The target is an N-acetyltransferase from the Terrabacteria group: MAAPEVRNDTDKQQYALVEDGEVIGFAAYEVDGDEIRFVHTEVDPAHRGGGHASILVEHALDDVRSGTLRVVPQCSYVAAWIDRHPDYQELTTR

The starting antibody Fv, with heavy (HC) and light (LC) chains each numbered sequentially: VH: QITLKESGPTLVKPTQTLTLTCTFSGFSLKSPFVYVSWIRQPPGKALEWLASIGSRGSAKYNPSLKSRLTVTKDTSKNQVVLTMTNMDPVDTATYYCARLTHEGIDYWGQGTLVTVSS VL: DIQMTQSPSSLSTSVGDRVTITCRASQDIDDNLAWYQQKPGKAPKLLIYDGSIKQSGVASRFSGSGSGTDFTFTISSLQPEDVATYFCQQDYEFPLTFGQGTKLEIK

Modelled complex:
Amino acid sequence: MAAPEVRNDTDKQQYALVEDGEVIGFAAYEVDGDEIRFVHTEVDPAHRGGGHASILVEHALDDVRSGTLRVVPQCSYVAAWIDRHPDYQELTTR
Amino acid sequence: QITLKESGPTLVKPTQTLTLTCTFSGFSLKSPFVYVSWIRQPPGKALEWLASIGSRGSAKYNPSLKSRLTVTKDTSKNQVVLTMTNMDPVDTATYYCARLTHEGIDYWGQGTLVTVSS
Amino acid sequence: DIQMTQSPSSLSTSVGDRVTITCRASQDIDDNLAWYQQKPGKAPKLLIYDGSIKQSGVASRFSGSGSGTDFTFTISSLQPEDVATYFCQQDYEFPLTFGQGTKLEIK
Repeated sequence: MAAPEVRNDTDKQQYALVEDGEVIGFAAYEVDGDEIRFVHTEVDPAHRGGGHASILVEHALDDVRSGTLRVVPQCSYVAAWIDRHPDYQELTTR
Repeated sequence: QITLKESGPTLVKPTQTLTLTCTFSGFSLKSPFVYVSWIRQPPGKALEWLASIGSRGSAKYNPSLKSRLTVTKDTSKNQVVLTMTNMDPVDTATYYCARLTHEGIDYWGQGTLVTVSS
Repeated sequence: DIQMTQSPSSLSTSVGDRVTITCRASQDIDDNLAWYQQKPGKAPKLLIYDGSIKQSGVASRFSGSGSGTDFTFTISSLQPEDVATYFCQQDYEFPLTFGQGTKLEIK
């Protein structure tokens, strides 16, 4: 019914993907000085359809873009995603 | 160390019900986003996914076989049980249990060959 | 159901050669594709997931690329121990589906 929503859960230091009141994925991060380091990404295998992992990462990076932190893609998924989306590569060099 | 192992009969007669048990260690089905899956491979043919079961919700089944399949779990024993009814010689295959996570099917049991013949 | 079509179905080549295997999905699956190696009598072994990410412990000569519907698996320099059947598999949605496999042999 409801479209998936991405929330920044700052208490847990993660972006959470939520569908129908359930967390179905997350992108964990660590903030260190002027950097936000994405360390781990998971999406429930039962909810991969509809591009959920991409929605999660895109929203997280869009949120970071609106601020001043530089992205460190330590997580393999986020690194690969950025490699496939050139418009986001500047976040890793700013 | 993550391991999975299939156990059960290796010879089944047509029309009988197959019951296979997956015993695993090194992970728990209490963990979110972790599933135990059943996959089969007829000799010389492609792999076919049968079912997956995780910590929450009901098992997911291959729609082409759903009426014949039941998967249950015993989380405290680290076991998952597959039941497949009305076996036929075309169901002769190696049956694997395997772990499904966000990385895909990352750990597989060694498989058990089930032959269906009279 | 999402159909996965591999090409070629078999391949015979020499040690040291570059090997390329392709897999096409019947619909856009984003990057939700895995590559497996299966040696005779053994269970499959996961090599590549999410289209391009190498599983821990997998040799550097193995790589994957692609997204959407067209995916490529490459062995940069074939070694004798790489003789196996290779499968692609989509995990975009249930039912999970596999390609028919590519049997790789050495001349």

All structures and changes in binding here are predictions, not measurements.

The first design, HC F33W/Y35R with LC I53V/Y92V, ranks far worse than the start. Originally, HC Phe33 lies against target Ile24, Gly25, Phe26, Glu42 and Asp44, and HC Tyr35 hydrogen-bonds to Asp44. LC Ile53 rests on target Ser76 and Tyr77, and LC Tyr92 on Gly49. The variant cannot be placed reliably, so its contacts cannot show which substitution is responsible.

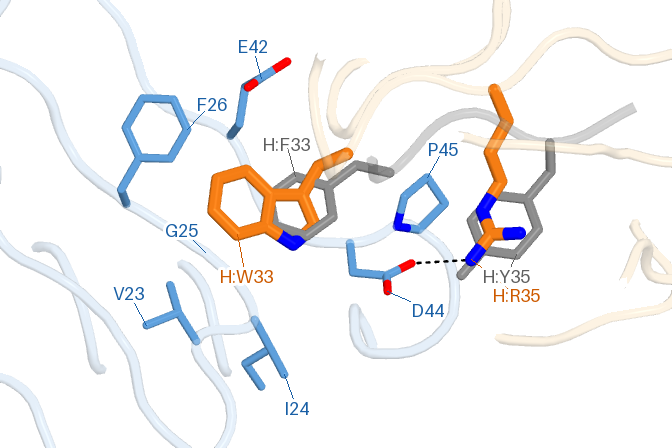
HC F33W/Y35R near target Phe26, Asp44 and Pro45, with old side chains gray, new ones orange and target residues blue. Throughout, dashed lines are the polar contacts of just the one model drawn; a bond that most other predictions lack is treated as absent in the text.

HC T101I/H102Q with LC D50F/Y92H ranks worse than the start. HC Gln102 adds hydrogen bonds to the backbone of target Thr41 and Val43, while HC position 101 stays peripheral. LC Phe50 replaces a salt bridge to target Arg48 with packing, and LC His92 loses a hydrogen bond to the Gly50 backbone. These losses may outweigh the gains, though no substitution is isolated.

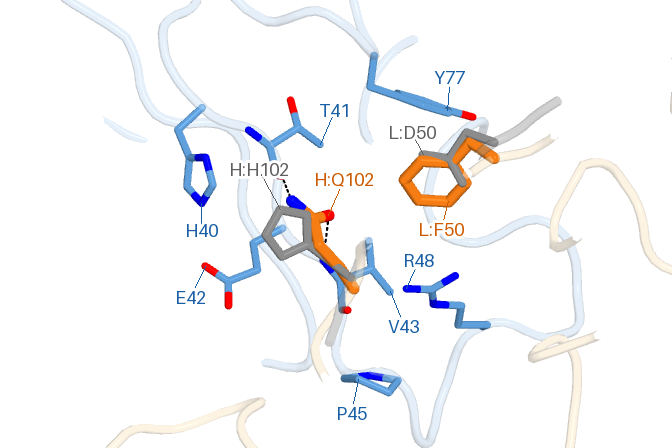
HC H102Q and LC D50F beside target Thr41, Val43, Arg48 and Tyr77.

With HC Y35I alone, predicted affinity is far lower than at the start. Tyrosine packs against target Asp44 and Pro45 and hydrogen-bonds to Asp44, whereas isoleucine keeps only Pro45. Neighboring contacts also rearrange, with HC Leu100 leaving Pro45. The site probably needs the ring's reach and its hydroxyl, which a short, branched hydrocarbon cannot supply.

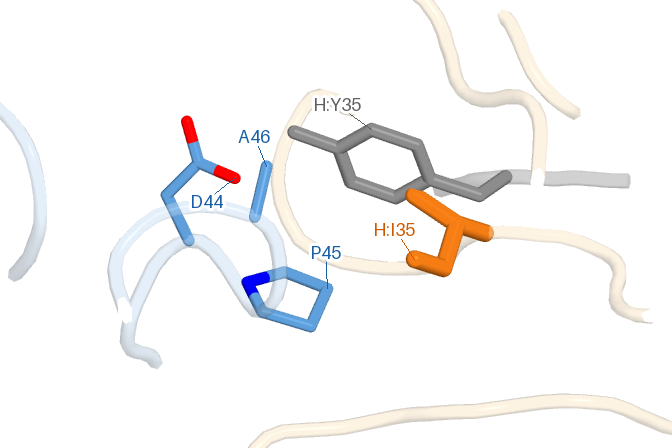
HC Y35I with target Asp44, Pro45 and Ala46.

LC D50N ranks level with the start, which remains the running best. Asparagine preserves the packing against target Tyr77 but gives up the salt bridge to Arg48. That charge appears dispensable, perhaps because LC Asp91 still pairs with the arginine and the HC Thr101 backbone gains a hydrogen bond to it.

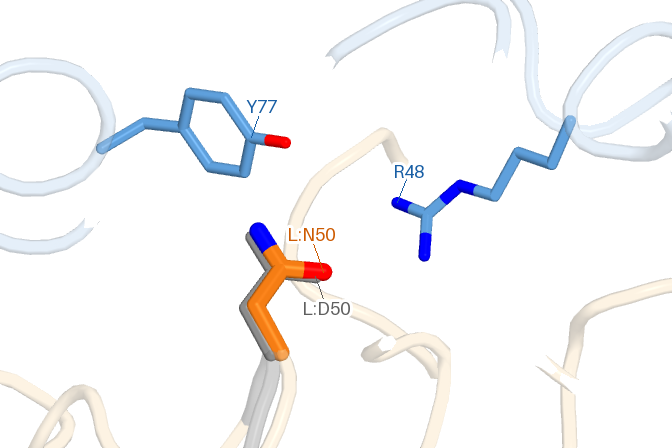
LC D50N with target Arg48 and Tyr77.

Combining HC Y35V/T101I with LC N32S/D91I is predicted to destabilize the starting complex greatly. HC Val35 touches target Pro45 and Ala46 but loses Asp44. LC Ser32 makes no lasting contact where asparagine bonded to target Arg48, which also loses its salt bridges from LC positions 50 and 91. Given the Y35I result, removing HC Tyr35 is a plausible contributor, as is stripping Arg48 of several partners.

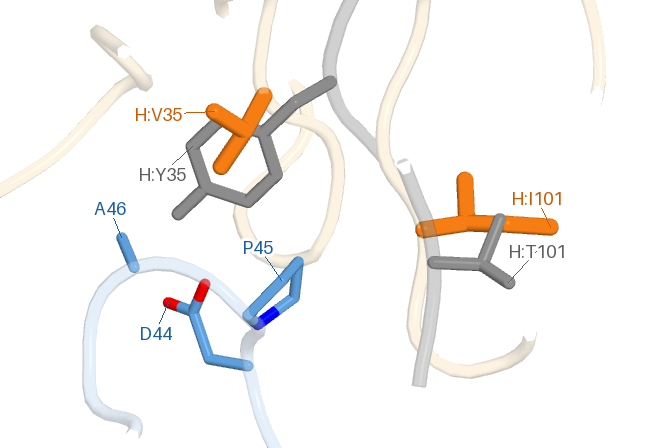
HC Y35V/T101I near target Asp44, Pro45 and Ala46.

HC G104P with LC I53L/D91E/F94I ranks far worse than the start. Beforehand, HC Gly104 only grazes target Arg48, while LC Asp91 forms a salt bridge with it. LC Ile53 covers target Ser76 and Tyr77, and LC Phe94 meets Ala46. Proline might distort the HC loop, but without a trustworthy model of the complex the cause stays open.

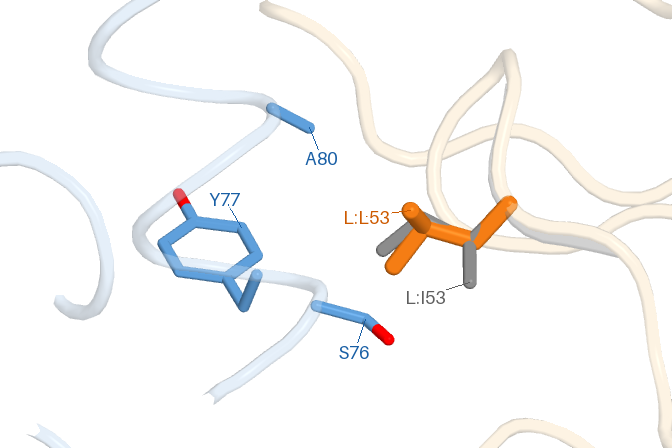
LC I53L, laid onto the earlier design's pose, near target Ser76, Tyr77 and Ala80.

For HC L100W/H102R with LC I53F/D91A, predicted affinity is lower than at the start. The larger side chains reach further: HC Trp100 to target Ala46, HC Arg102 to Tyr77, and LC Phe53 to Ala80 and Arg84. However, LC Ala91 cannot pair with target Arg48, and LC Asp31 loses its salt bridge to Arg84. Putting a new positive charge near Arg48 while removing a negative one may cost more than the packing returns.

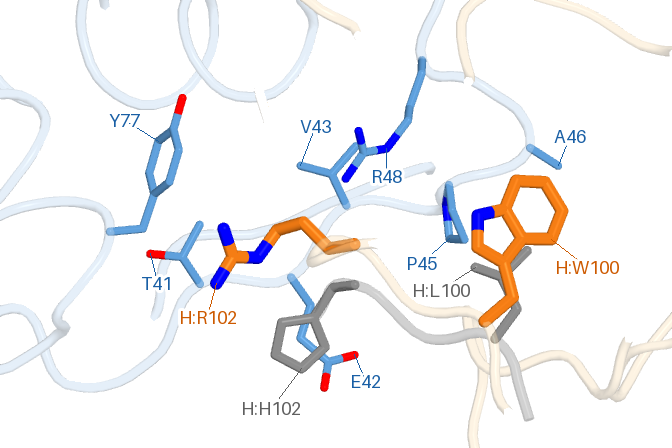
HC L100W/H102R among target Glu42, Pro45, Ala46, Arg48 and Tyr77.

LC Y92D ranks better than the start and becomes the running best. Aspartate retains the backbone-to-backbone hydrogen bond with target Gly49, though tyrosine's packing there and its bond to Gly50 disappear. Meanwhile, LC Asp30 settles against target Gly51 and LC Asn32 bonds to the Arg48 backbone. A small polar residue may let its neighbors fit this glycine-rich loop more closely.

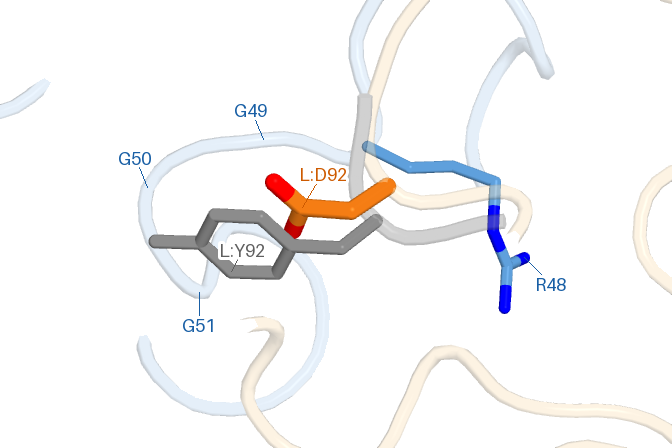
LC Y92D beside target Arg48, Gly49, Gly50 and Gly51.

At the same position, LC D92L gives far lower predicted affinity than the running best. Leucine leans on target Gly49, but the backbone hydrogen bond is gone, as are the contacts just gained by LC Asp30 and Asn32. This suggests that the loop's exposed backbone rewards hydrogen bonding more than hydrophobic cover. LC Asp92 stays.

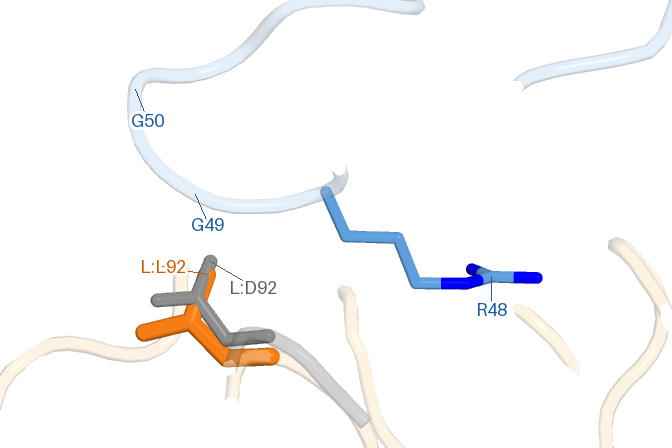
LC D92L beside target Arg48, Gly49 and Gly50.

HC H102F is predicted to stabilize the complex and joins LC Y92D in the running best. Histidine packs only against target Glu42. Phenylalanine also reaches Thr41, Val43, Arg48, Ala53 and Tyr77, and keeps the backbone hydrogen bond to Arg48. Its nonpolar ring seems to fill a pocket between strand, loop and helices. Elsewhere, HC Phe33 and Arg56 gain contacts with target Val23, while some LC contacts with the loop lapse.

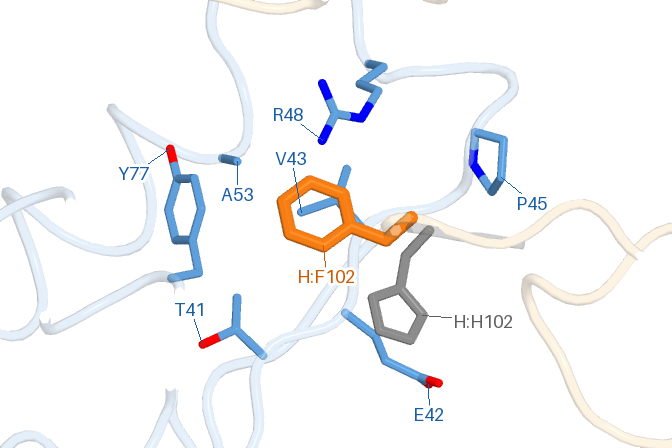
HC H102F among target Glu42, Val43, Arg48, Ala53 and Tyr77.

Adding HC K60Y/T101I and LC D31Y/N32D raises predicted affinity, and all four substitutions enter the running best. HC Tyr60 packs against target Ala46, which lysine hardly reached, while HC Ile101 remains marginal. LC Tyr31 keeps the packing on target Arg84 without the former salt bridge, and LC Asp32 turns a hydrogen bond with Arg48 into a salt bridge. This design alone cannot apportion the credit.

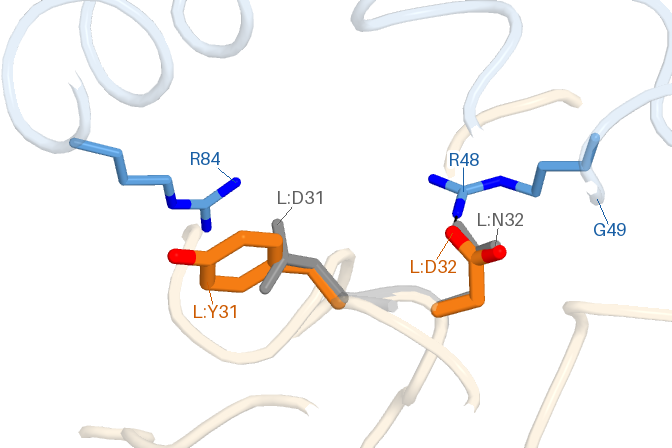
LC D31Y/N32D with target Arg48, Gly49 and Arg84.

The reversion LC D32N leaves the ranking essentially unchanged. Asparagine still packs against target Arg48 and offers a hydrogen bond in place of the salt bridge. Either polar partner seems adequate, so the preceding gain probably lies among the other three substitutions. The running best keeps LC Asp32.

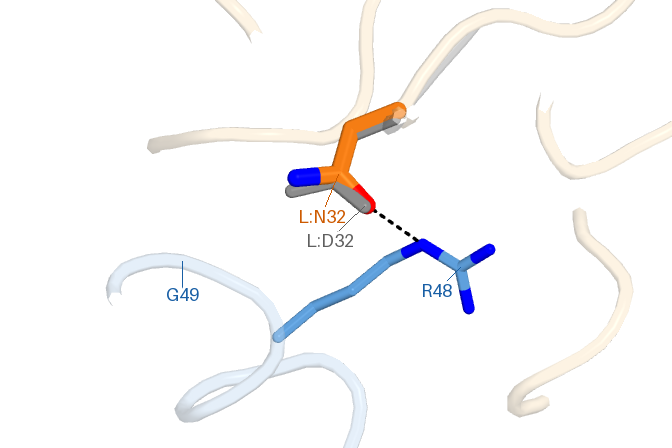
LC D32N with target Arg48 and Gly49.

HC F102D ranks worse than the running best. Aspartate gains a salt bridge to target Arg48 and a hydrogen bond to the Val43 backbone, but no longer reaches Ala53 or Tyr77. The polar bonds apparently do not repay the lost packing, and a carboxylate beside target Glu42 may also be repelled.

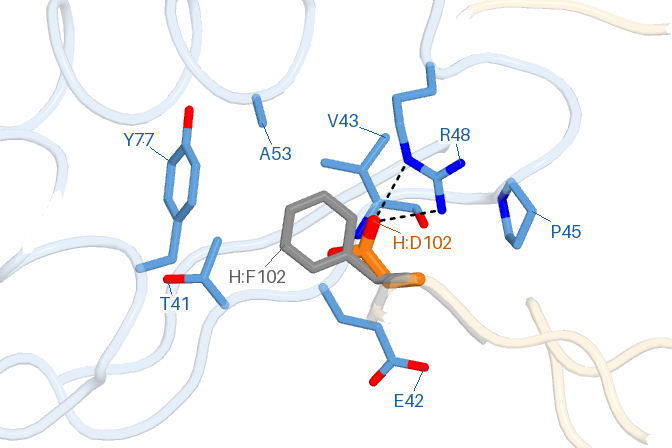
HC F102D among target Glu42, Val43, Arg48, Ala53 and Tyr77.

With LC D91I, predicted affinity is about the same, and the running best stands. Isoleucine loses the salt bridge to target Arg48 but still packs against it. LC Asp32 and Asp50 probably supply enough countercharge here. The earlier losing designs that altered LC position 91 all carried other substitutions, so they do not show that its charge is essential.

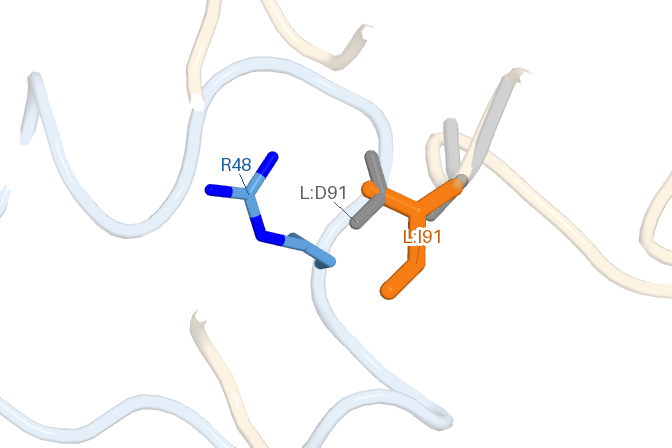
LC D91I against target Arg48.

HC F102E is predicted to destabilize the complex severely relative to the running best. Of phenylalanine's contacts, glutamate retains only target Val43, and even the backbone hydrogen bond to Arg48 goes. LC Asp32 and Asp50 also lose their salt bridges to that arginine. The longer acid seems both to vacate the pocket and to disturb the surrounding network, which could explain why it costs more than aspartate.

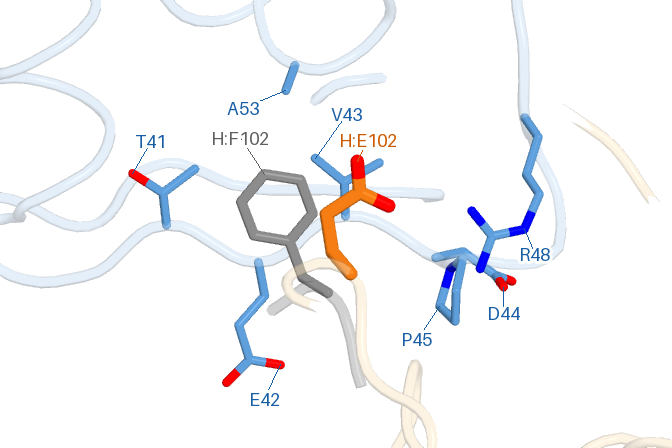
HC F102E among target Glu42, Val43, Arg48 and Ala53.

HC I101F with LC D50W/S52Y/I53V ranks far worse than the running best. HC Phe101 now reaches target Glu42, and LC Tyr52 trades serine's hydrogen bond to Arg84 for packing there and bonds to Ala80 and Asp83. LC Trp50 lies on target Ser76 and Tyr77 but forfeits salt bridges to Arg48 and Arg84, while LC Val53 loses nearly all of isoleucine's helix contact. Crowding and lost contacts may both contribute, and their effects cannot be separated.

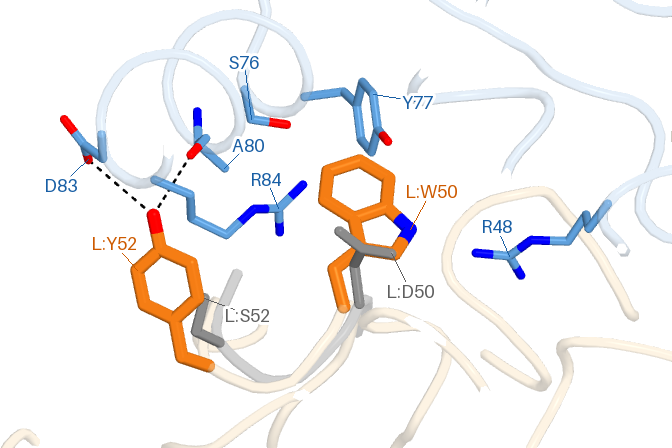
LC D50W/S52Y near target Arg48, Tyr77, Ala80, Asp83 and Arg84.

The best design overall carries HC K60Y/T101I/H102F and LC D31Y/N32D/Y92D. It ranks far better than the start, and its interface is modelled with confidence.

Its sequence: VH: QITLKESGPTLVKPTQTLTLTCTFSGFSLKSPFVYVSWIRQPPGKALEWLASIGSRGSAYYNPSLKSRLTVTKDTSKNQVVLTMTNMDPVDTATYYCARLIFEGIDYWGQGTLVTVSS VL: DIQMTQSPSSLSTSVGDRVTITCRASQDIDYDLAWYQQKPGKAPKLLIYDGSIKQSGVASRFSGSGSGTDFTFTISSLQPEDVATYFCQQDDEFPLTFGQGTKLEIK

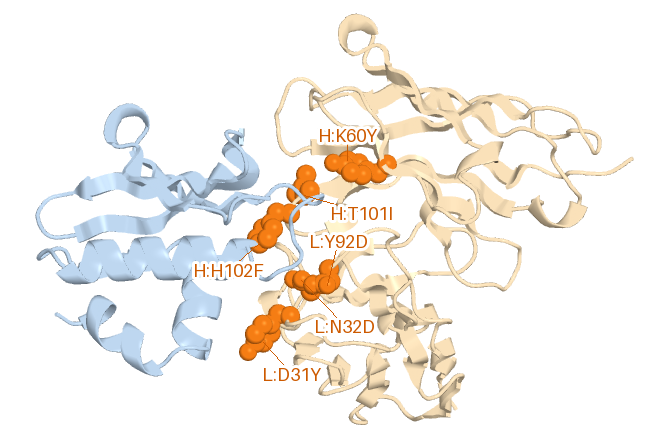
The final complex, with the target pale blue, the binder pale orange and side chains that differ from the start as orange spheres.

The predictions favor a binder centered on the target stretch from Glu42 to Gly49, and single substitutions give the clearest guidance at three positions. HC 102 does best with phenylalanine, whose ring spans target Val43, Arg48, Ala53 and Tyr77. HC 35 favors tyrosine, which covers target Pro45 and bonds to Asp44. LC 92 prefers a small polar aspartate, with the backbone bond to target Gly49 intact.

Around target Arg48, the best model places aspartates at LC 32, 50 and 91. Each charge could be removed singly where tested, using asparagine at 32 or 50 or isoleucine at 91, so the group probably matters more than any member. Less directly supported are HC Phe33 on the target strand around Gly25, HC Tyr60 and LC Phe94 on Ala46, LC Ile53 on Tyr77, and LC Tyr31 on Arg84.

The predictions argue against acids at HC 102, short branched residues at HC 35, leucine at LC 92, and losing several partners of target Arg48 together. Extra bulk or a new salt bridge does not by itself ensure higher predicted affinity, especially when existing contacts are given up in exchange.